# Recognizing a hydrophobic patch with a basic rim on a reverse transcriptase

A site that sets exposed aromatic and aliphatic side chains beside arginine and lysine poses two chemical problems at once. A binder must cover the oily surface while accommodating charges that are costly to remove from water. Here the site belongs to a reverse transcriptase from Plakobranchidae, possibly a single domain of it, and the binder is an 85-residue helical miniprotein. Every structure and outcome below is computed, and none is measured.

Target sequence: MPDYLSRLDNKYNWKIHPNLFRYLDNIWGPHTMDRFACMNSAQCARYNSLFFDPTTSGVDAFSQTDWRNENNFVNAPFRLLSRVLNKLDQYQALATIIAPMFRAHAFFLKLINRSIAPPIRLPKARDFCLPMSNTLPEPLRNPKWKFYAWRVCGRRNCCPADGH

Starting binder: MSRREREDERLIDELVREFRKLERRRRGRDISEEEARRKFRRAIDRDDRRRRLAKVILFFLREADDEEELELVERMFEDFFEESR

In silico complex, binder last:
Amino acid sequence: MPDYLSRLDNKYNWKIHPNLFRYLDNIWGPHTMDRFACMNSAQCARYNSLFFDPTTSGVDAFSQTDWRNENNFVNAPFRLLSRVLNKLDQYQALATIIAPMFRAHAFFLKLINRSIAPPIRLPKARDFCLPMSNTLPEPLRNPKWKFYAWRVCGRRNCCPADGH
Amino acid sequence: MSRREREDERLIDELVREFRKLERRRRGRDISEEEARRKFRRAIDRDDRRRRLAKVILFFLREADDEEELELVERMFEDFFEESR
Repeated sequence: MPDYLSRLDNKYNWKIHPNLFRYLDNIWGPHTMDRFACMNSAQCARYNSLFFDPTTSGVDAFSQTDWRNENNFVNAPFRLLSRVLNKLDQYQALATIIAPMFRAHAFFLKLINRSIAPPIRLPKARDFCLPMSNTLPEPLRNPKWKFYAWRVCGRRNCCPADGH
Repeated sequence: MSRREREDERLIDELVREFRKLERRRRGRDISEEEARRKFRRAIDRDDRRRRLAKVILFFLREADDEEELELVERMFEDFFEESR
């Protein structure tokens, strides 16, 4: 468990370029909660972190109950995005999500079905990411991957029995 | 014709144009403008959610630039036309 959490910390070591964040704030903001951040990477005044720190607004985004009340900014490890969509459905919450065009059809269709505006195409990762460490995660380094800012809202059919 | 109906027709015009290009390119098929327009009118059916979904599919149709991405867009259209609920 500690090793898994340490790997998640490494994914919090980058942020999007301030100019891009300002642009997203201008069209879909103001964003009020950065759900997957740390003291060094937070792009909203309020943020959730993986571990306690003196300025966090809450530890573990998935344990928070205030998603409905926020304009959520989500720059998360991509493998967590399915859980994020479930959270958005649970609270019928709004979010801006940084994510690629997914080639896994089932997840991609879920993301599309929650989109409330056409996504915004981002430049190459080296131009929109500010790495806080020497390297970017593999998906961000792959030139074949296209990245977008997605504007999404959770769906009302998020009852536990909704299987599709 | 109401303002909403005019907006829907403009969206349908774009969808028809781009979908016909896709069908020609991917399946060698010349679907008529009238047939394509009828399919999109039925699929949207004056529903706001369906309209927004159509716009997102159109966005990705314009973004697709390799065969895998075009195949993905084709599946989006298939699901869109076959949705019955």

Residues numbered above 100 are the target's, and the rest are the binder's. The binder's third and fourth helices lie across the site, joined by an acidic loop. Each mutant is compared with the template, the best design up to that point.

## The flanks of the two helices

The predicted effect of tyrosine in place of both Arg52 and Glu68, with glutamate in place of Leu72, is to weaken binding greatly. In the template, Arg52 rests on Ile116, Glu68 pairs with Arg103, and Leu72 covers His105 and Phe108. The mutant has no reliable docked position, so its contacts cannot be read. Losing an ion pair and putting a charge against an aromatic ring are both plausible costs.

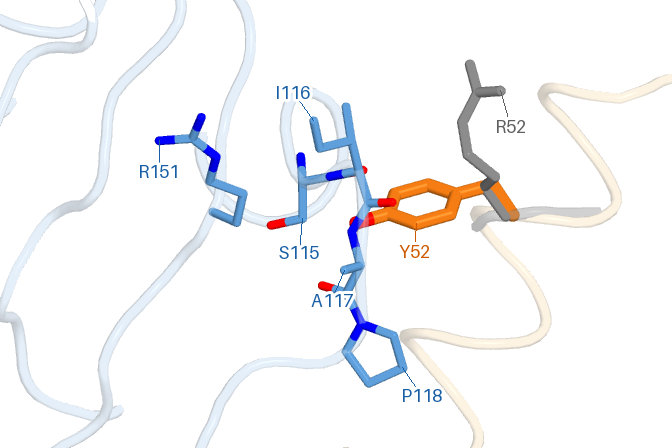
Tyrosine in place of Arg52, overlaid on the template's pose near target Ile116 and Pro118, with the old side chain gray, the new one orange and the target's residues blue. The close-ups each come from a single predicted structure, whose polar contacts are dashed; some don't hold up in repeat predictions, and the text doesn't count them.

With lysine in place of Glu68, tryptophan in place of Glu69 and histidine in place of Arg75, predicted binding suffers severely. Both glutamates of the template pair with Arg103, Glu69 also pairs with Lys146, and Arg75 hydrogen-bonds to His105. Again no dependable pose emerges. Presenting a cation and a bulky ring to this basic rim probably contributes.

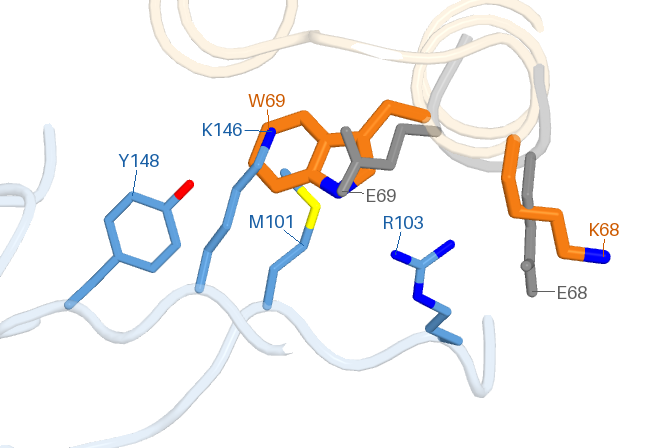
Tryptophan in place of Glu69 and lysine in place of Glu68, overlaid on the template's pose beside target Arg103 and Lys146.

Next come isoleucine in place of Leu53 and glutamate in place of Asp65; relative to the template, predicted binding improves. Ile53 settles against Asn113, which the leucine only grazes, while Arg49 gains a hydrogen bond to that residue's backbone and Val56 reaches Pro119. Glu65, however, gives up the aspartate's salt bridge to Lys146, and other contacts lapse too. Better seating of the third helix may outweigh these losses. Both swaps enter the template.

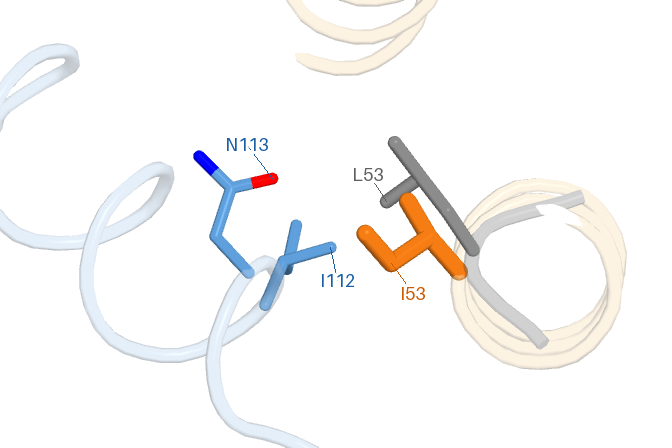
Isoleucine in place of Leu53, with target Ile112 and Asn113.

## The basic rim and the pocket beside it

For serine in place of Asp47, aspartate in place of Glu63 and glutamate in place of Arg75, computed binding holds about level. Position 47 has no lasting contact either way. Asp63 keeps the salt bridge to Arg121 and the hydrogen bonds to Tyr148 and the Lys146 backbone, and it adds a salt bridge to Lys146 while losing its packing on Tyr148. Glu75 hydrogen-bonds to His105. The new polar contacts bring no clear net benefit, and the template stands.

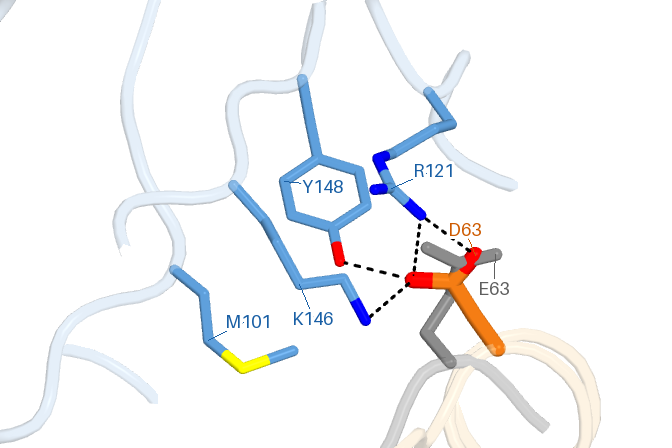
Aspartate in place of Glu63, with target Arg121, Lys146 and Tyr148.

A mutant with arginine in place of Glu23, leucine in place of Phe60 and tyrosine in place of Asp79 has its predicted binding roughly preserved. Position 23 lies away from the target. Phe60 fills a pocket formed by Met101, Phe108, Pro119, Tyr148 and Trp150, whereas the smaller leucine here leans on Ile112. Tyr79 keeps the contact with Leu109 and reaches His164. Gains and losses may cancel, and these swaps are set aside.

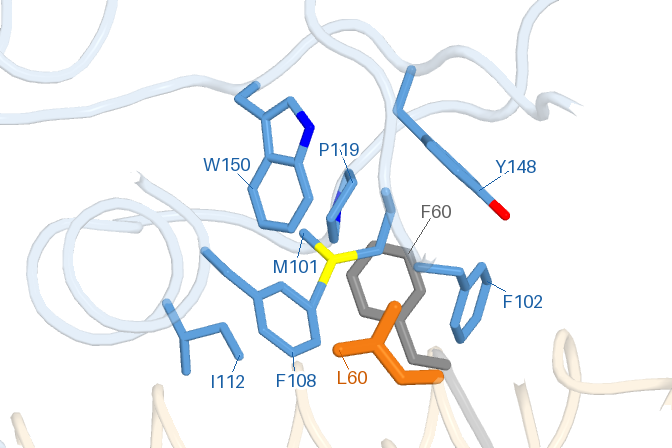
Leucine in place of Phe60, among target Phe108, Ile112, Tyr148 and Trp150.

What lysine in place of Glu63, methionine in place of Glu65 and aspartate in place of Glu68 do to modelled binding is weaken it sharply. Asp68 still pairs with Arg103, but neither Lys63 nor Met65 holds on to the target. The whole polar network of Glu63 disappears. Charge reversal next to Arg121 and Lys146 is the likeliest cause, although it is not tested alone.

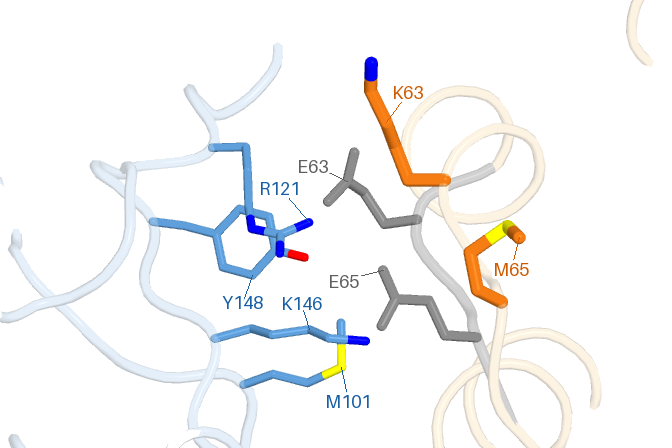
Lysine in place of Glu63 and methionine in place of Glu65, with target Arg121, Lys146 and Tyr148.

With arginine in place of Glu23, aspartate in place of Glu63 and tyrosine in place of Asp79, predicted binding improves. Asp63 bridges Arg121 and Lys146, this time retaining its packing on Tyr148, and Glu65 also pairs with Arg121. Tyr79 offers Leu109 a ring, which should suit it better than a carboxylate. Each swap has already appeared in a neutral mutant, so the benefit seems to depend on the combination. All three are carried forward.

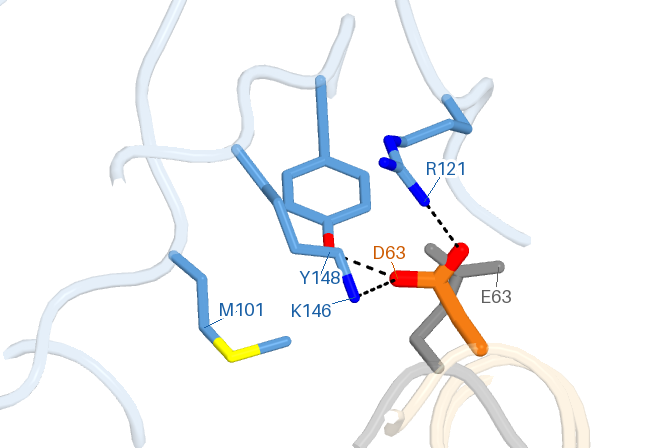
Aspartate in place of Glu63, beside target Met101, Arg121, Lys146 and Tyr148.

Leucine in place of Arg52 is next paired with aspartate in place of Glu69; against the template, computed binding deteriorates greatly. Leu52 adds Ala117 to its contact with Ile116. Asp69 keeps the salt bridges to Arg103 and Lys146 but no longer packs against Met101 or Lys146. The binder shifts, and Met76 leaves His105 and Leu109. Preserving the charge pairs evidently does not guarantee the fit.

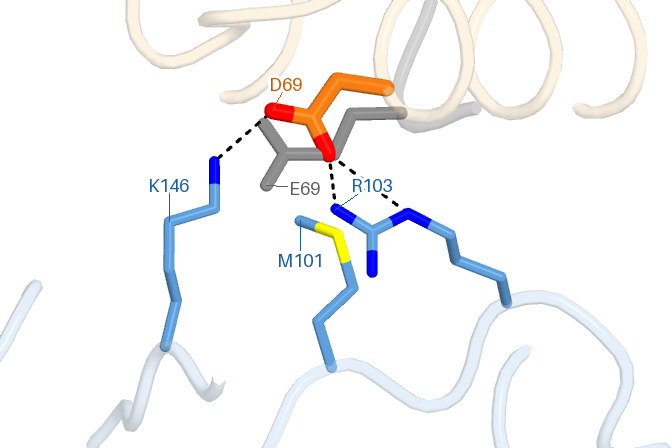
Aspartate in place of Glu69, with target Met101, Arg103 and Lys146.

## The hydrophobic floor and its edges

The consequence of leucine in place of Phe60, glycine in place of Glu74 and glutamate in place of Arg75 is that predicted binding improves. Leu60 now lies against Phe108, Ile112, Tyr148 and Trp150, and neighbouring Phe59 picks up Pro118. Glu75 hydrogen-bonds to His105, where the arginine merely packs, although Glu69 loses its pairing with Arg103. Position 74 has no steady target contact. Leucine seems to fit the pocket better in this setting than before, but no single swap can take the credit. All three join the template.

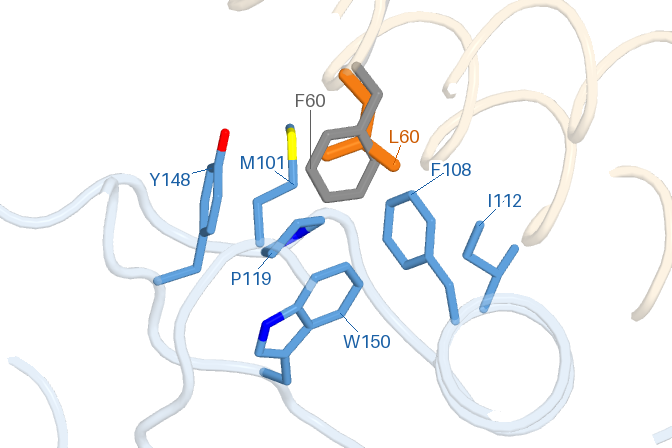
Leucine in place of Phe60, with target Met101, Phe108, Ile112, Tyr148 and Trp150.

A mutant carrying methionine in place of Arg50, leucine in place of Arg52 and alanine in place of Met76 has its modelled binding greatly diminished. Position 50 stays clear of the target, and Leu52 again touches Ile116 and Ala117. Met76 spreads over His105, Phe108, Leu109 and Ile112, a surface that alanine can hardly reach. The Ile57 contact with Ile112 and the Phe80 contact with Leu109 also go. An underfilled interface probably accounts for part of the loss.

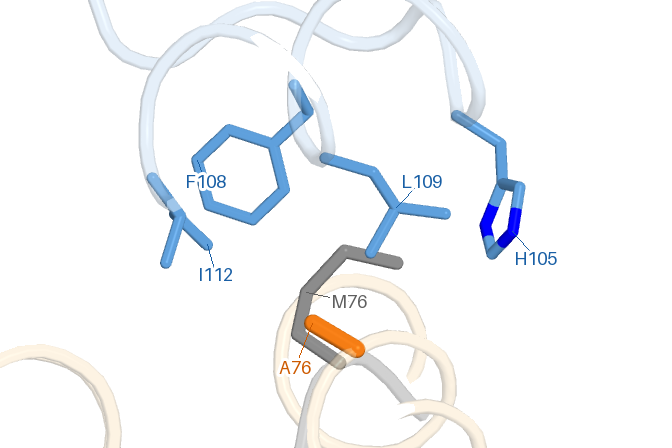
Alanine in place of Met76, with target His105, Phe108, Leu109 and Ile112.

The expected effect of glutamate in place of Arg17, serine in place of Asp47 and leucine in place of Arg52 is to weaken binding. Only position 52 has a steady target contact. Leucine once more adds Ala117, while Phe59 moves from Pro118 to Arg121. Every mutant with Leu52 has fared worse than its template, suggesting that arginine's long stem and water-compatible tip suit this edge, though the contacts do not show why.

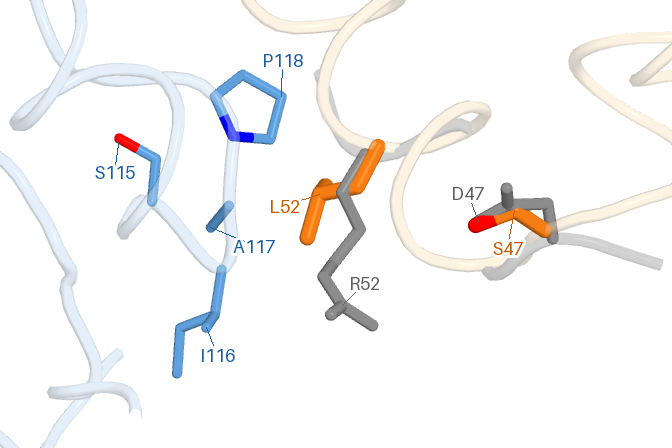
Leucine in place of Arg52 and serine in place of Asp47, with target Ser115, Ile116, Ala117 and Pro118.

With isoleucine in place of Glu65 and glutamine in place of Glu68, predicted binding suffers. Ile65 still leans on Lys146 but cannot pair with Arg121, and Gln68 only brushes its former salt-bridge partner, Arg103. Glutamine is nearly the same shape as glutamate, so the missing charges are the natural explanation.

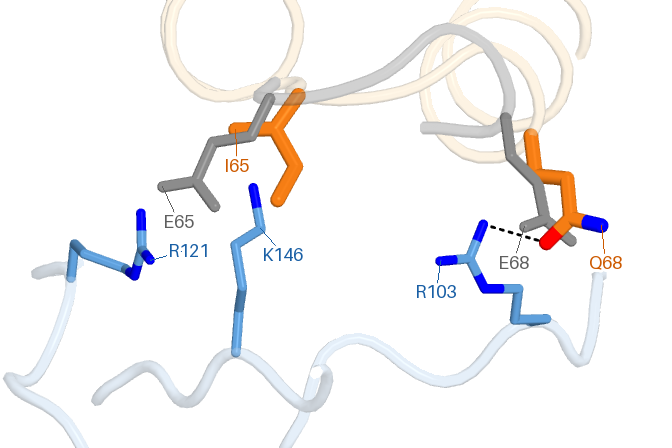
Isoleucine in place of Glu65 and glutamine in place of Glu68, with target Arg103, Arg121 and Lys146.

Then come alanine in place of Leu60, isoleucine in place of Leu72 and methionine in place of Glu75; relative to the template, computed binding deteriorates steeply. Ala60 gives up the pocket and touches Phe102 instead. Ile72 keeps Phe108 and gains Phe102, but loses Met101, Arg103 and His105. Met75 has no counterpart to the hydrogen bond with His105. Reduced filling and altered branching probably disturb the seating of both helices.

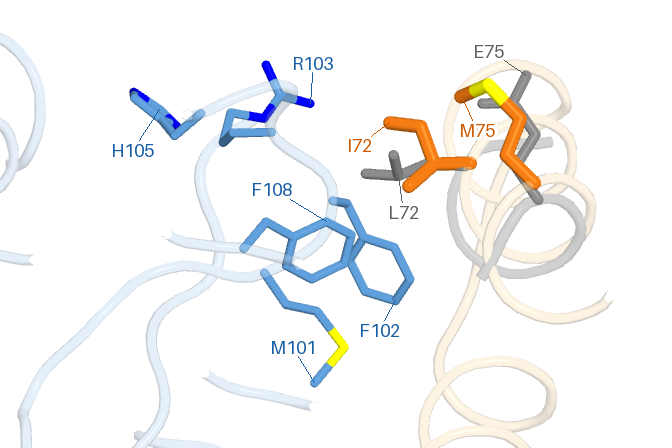
Isoleucine in place of Leu72 and methionine in place of Glu75, with target Phe102, His105 and Phe108.

For histidine in place of Ile53 and tryptophan in place of both Leu60 and Met76, predicted binding worsens greatly. Ile53 is only a marginal contact in the template, but Leu60 and Met76 both press on Phe108 and Ile112. The mutant cannot be placed with confidence. Two rigid indoles may be more than this shared surface can accommodate.

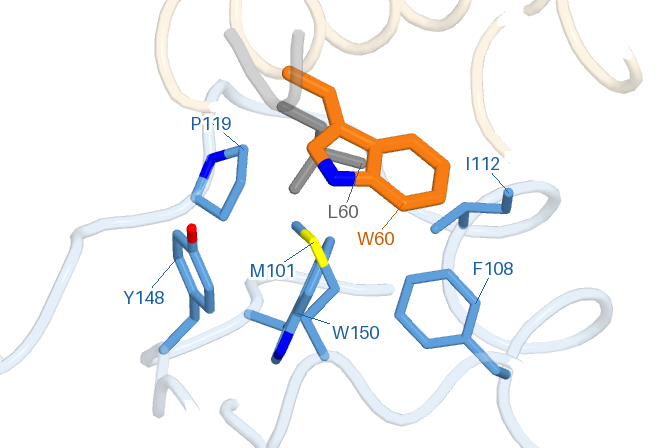
Tryptophan in place of Leu60, overlaid on the template's pose among target Phe108, Ile112, Tyr148 and Trp150.

## The polar margins

A mutant with methionine in place of Arg50 and glutamate in place of Asp66 has its expected binding diminished. Neither position holds a steady target contact before or after. Even so, Arg49 loses its hydrogen bond to Asn113, Ile57 leaves Ile112, and Glu65 leaves Lys146. The effect appears indirect, and the contacts do not reveal its origin.

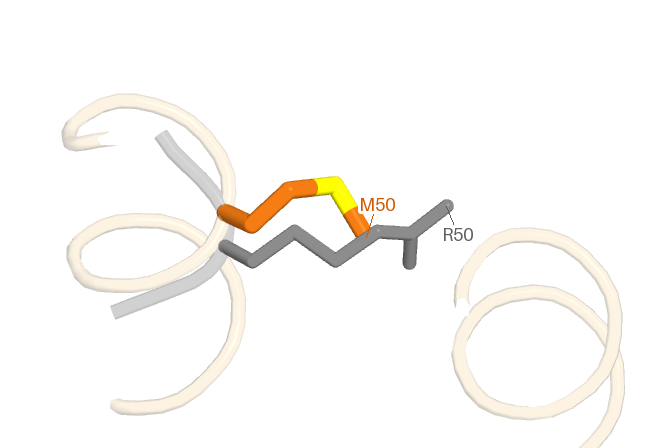
Methionine in place of Arg50, with no target residue near enough to be drawn.

What asparagine in place of Arg49, with glutamine in place of both Arg52 and Asp63, does to predicted binding is weaken it severely. Asn49 removes a positive charge near Arg155 but also loses the hydrogen bond to Asn113. Gln52 still rests on Ile116. Gln63 hydrogen-bonds to Arg121 and the Lys146 backbone, yet forfeits the salt bridges and the hydrogen bond to Tyr148. An amide seems a poor substitute for a carboxylate between two cations.

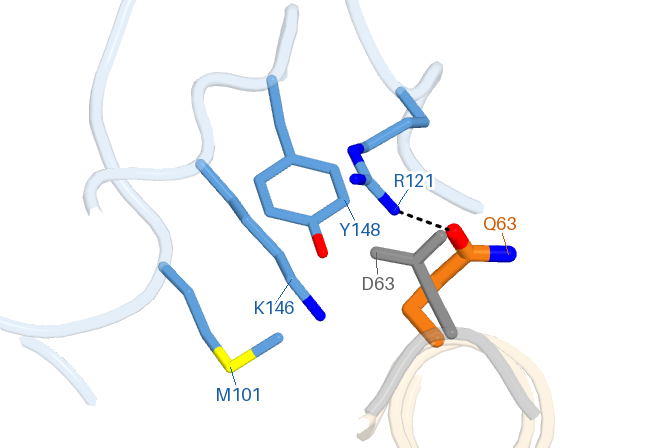
Glutamine in place of Asp63, with target Arg121, Lys146 and Tyr148.

With methionine in place of Arg50 and aspartate in place of Glu69, modelled binding suffers. Met50 remains out of contact. Asp69 keeps its packing on Met101 and its salt bridge to Lys146, but no longer packs along that lysine, and Leu60 leaves Phe108. The Arg49 and Ile57 contacts vanish as in the previous Met50 mutant, hinting that Arg50 helps position the third helix. The shorter acid may add a cost of its own.

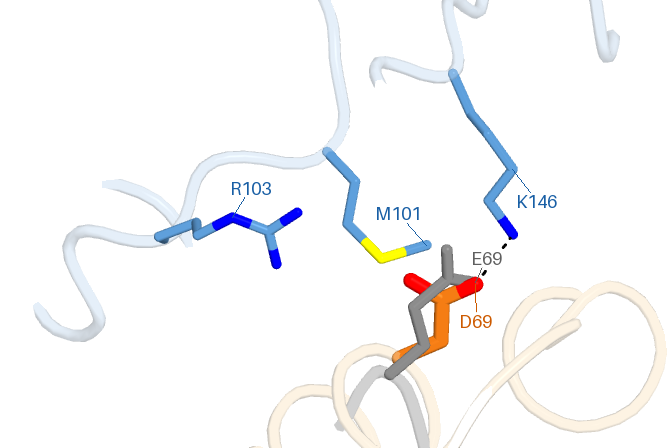
Aspartate in place of Glu69, beside target Met101, Arg103 and Lys146.

## The interface as a whole

The best design carries Arg23, Ile53, Leu60, Asp63, Glu65, Gly74, Glu75 and Tyr79. It is predicted to bind far better than the starting binder, and its interface is modelled with confidence.

Final binder: MSRREREDERLIDELVREFRKLRRRRRGRDISEEEARRKFRRAIDRDDRRRRIAKVILFLLRDAEDEEELELVGEMFEYFFEESR

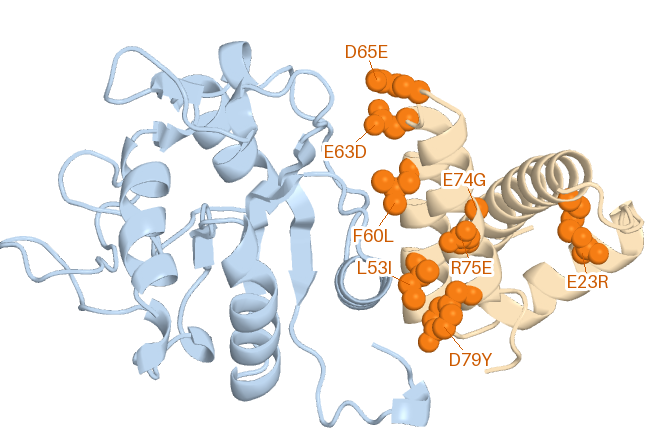
The final complex, with the target pale blue, the binder pale orange and the side chains that differ from the start as orange spheres.

The predictions favor a hydrophobic core of moderate bulk, although each preference is inferred from swaps made in groups. Leucine or phenylalanine at binder position 60, leucine at 72 and methionine at 76 cover the target surface around Phe108. Val56, Ile57, Phe59, Tyr79 and Phe80 extend that cover over Leu109, Ile112, Pro118 and Pro119.

At the rim they favor carboxylates, above all at position 63, where aspartate engages Arg121, Lys146 and Tyr148 together. Glutamates at 65, 68 and 69 meet Arg121, Arg103 and Lys146 respectively, and Glu75 can hydrogen-bond to His105. The arginines at 49, 50 and 52 are best retained.

They disfavor neutralizing or reversing the rim's acidic partners, shortening Glu69, putting a charge at 72, and using either alanine or tryptophan at 60 and 76.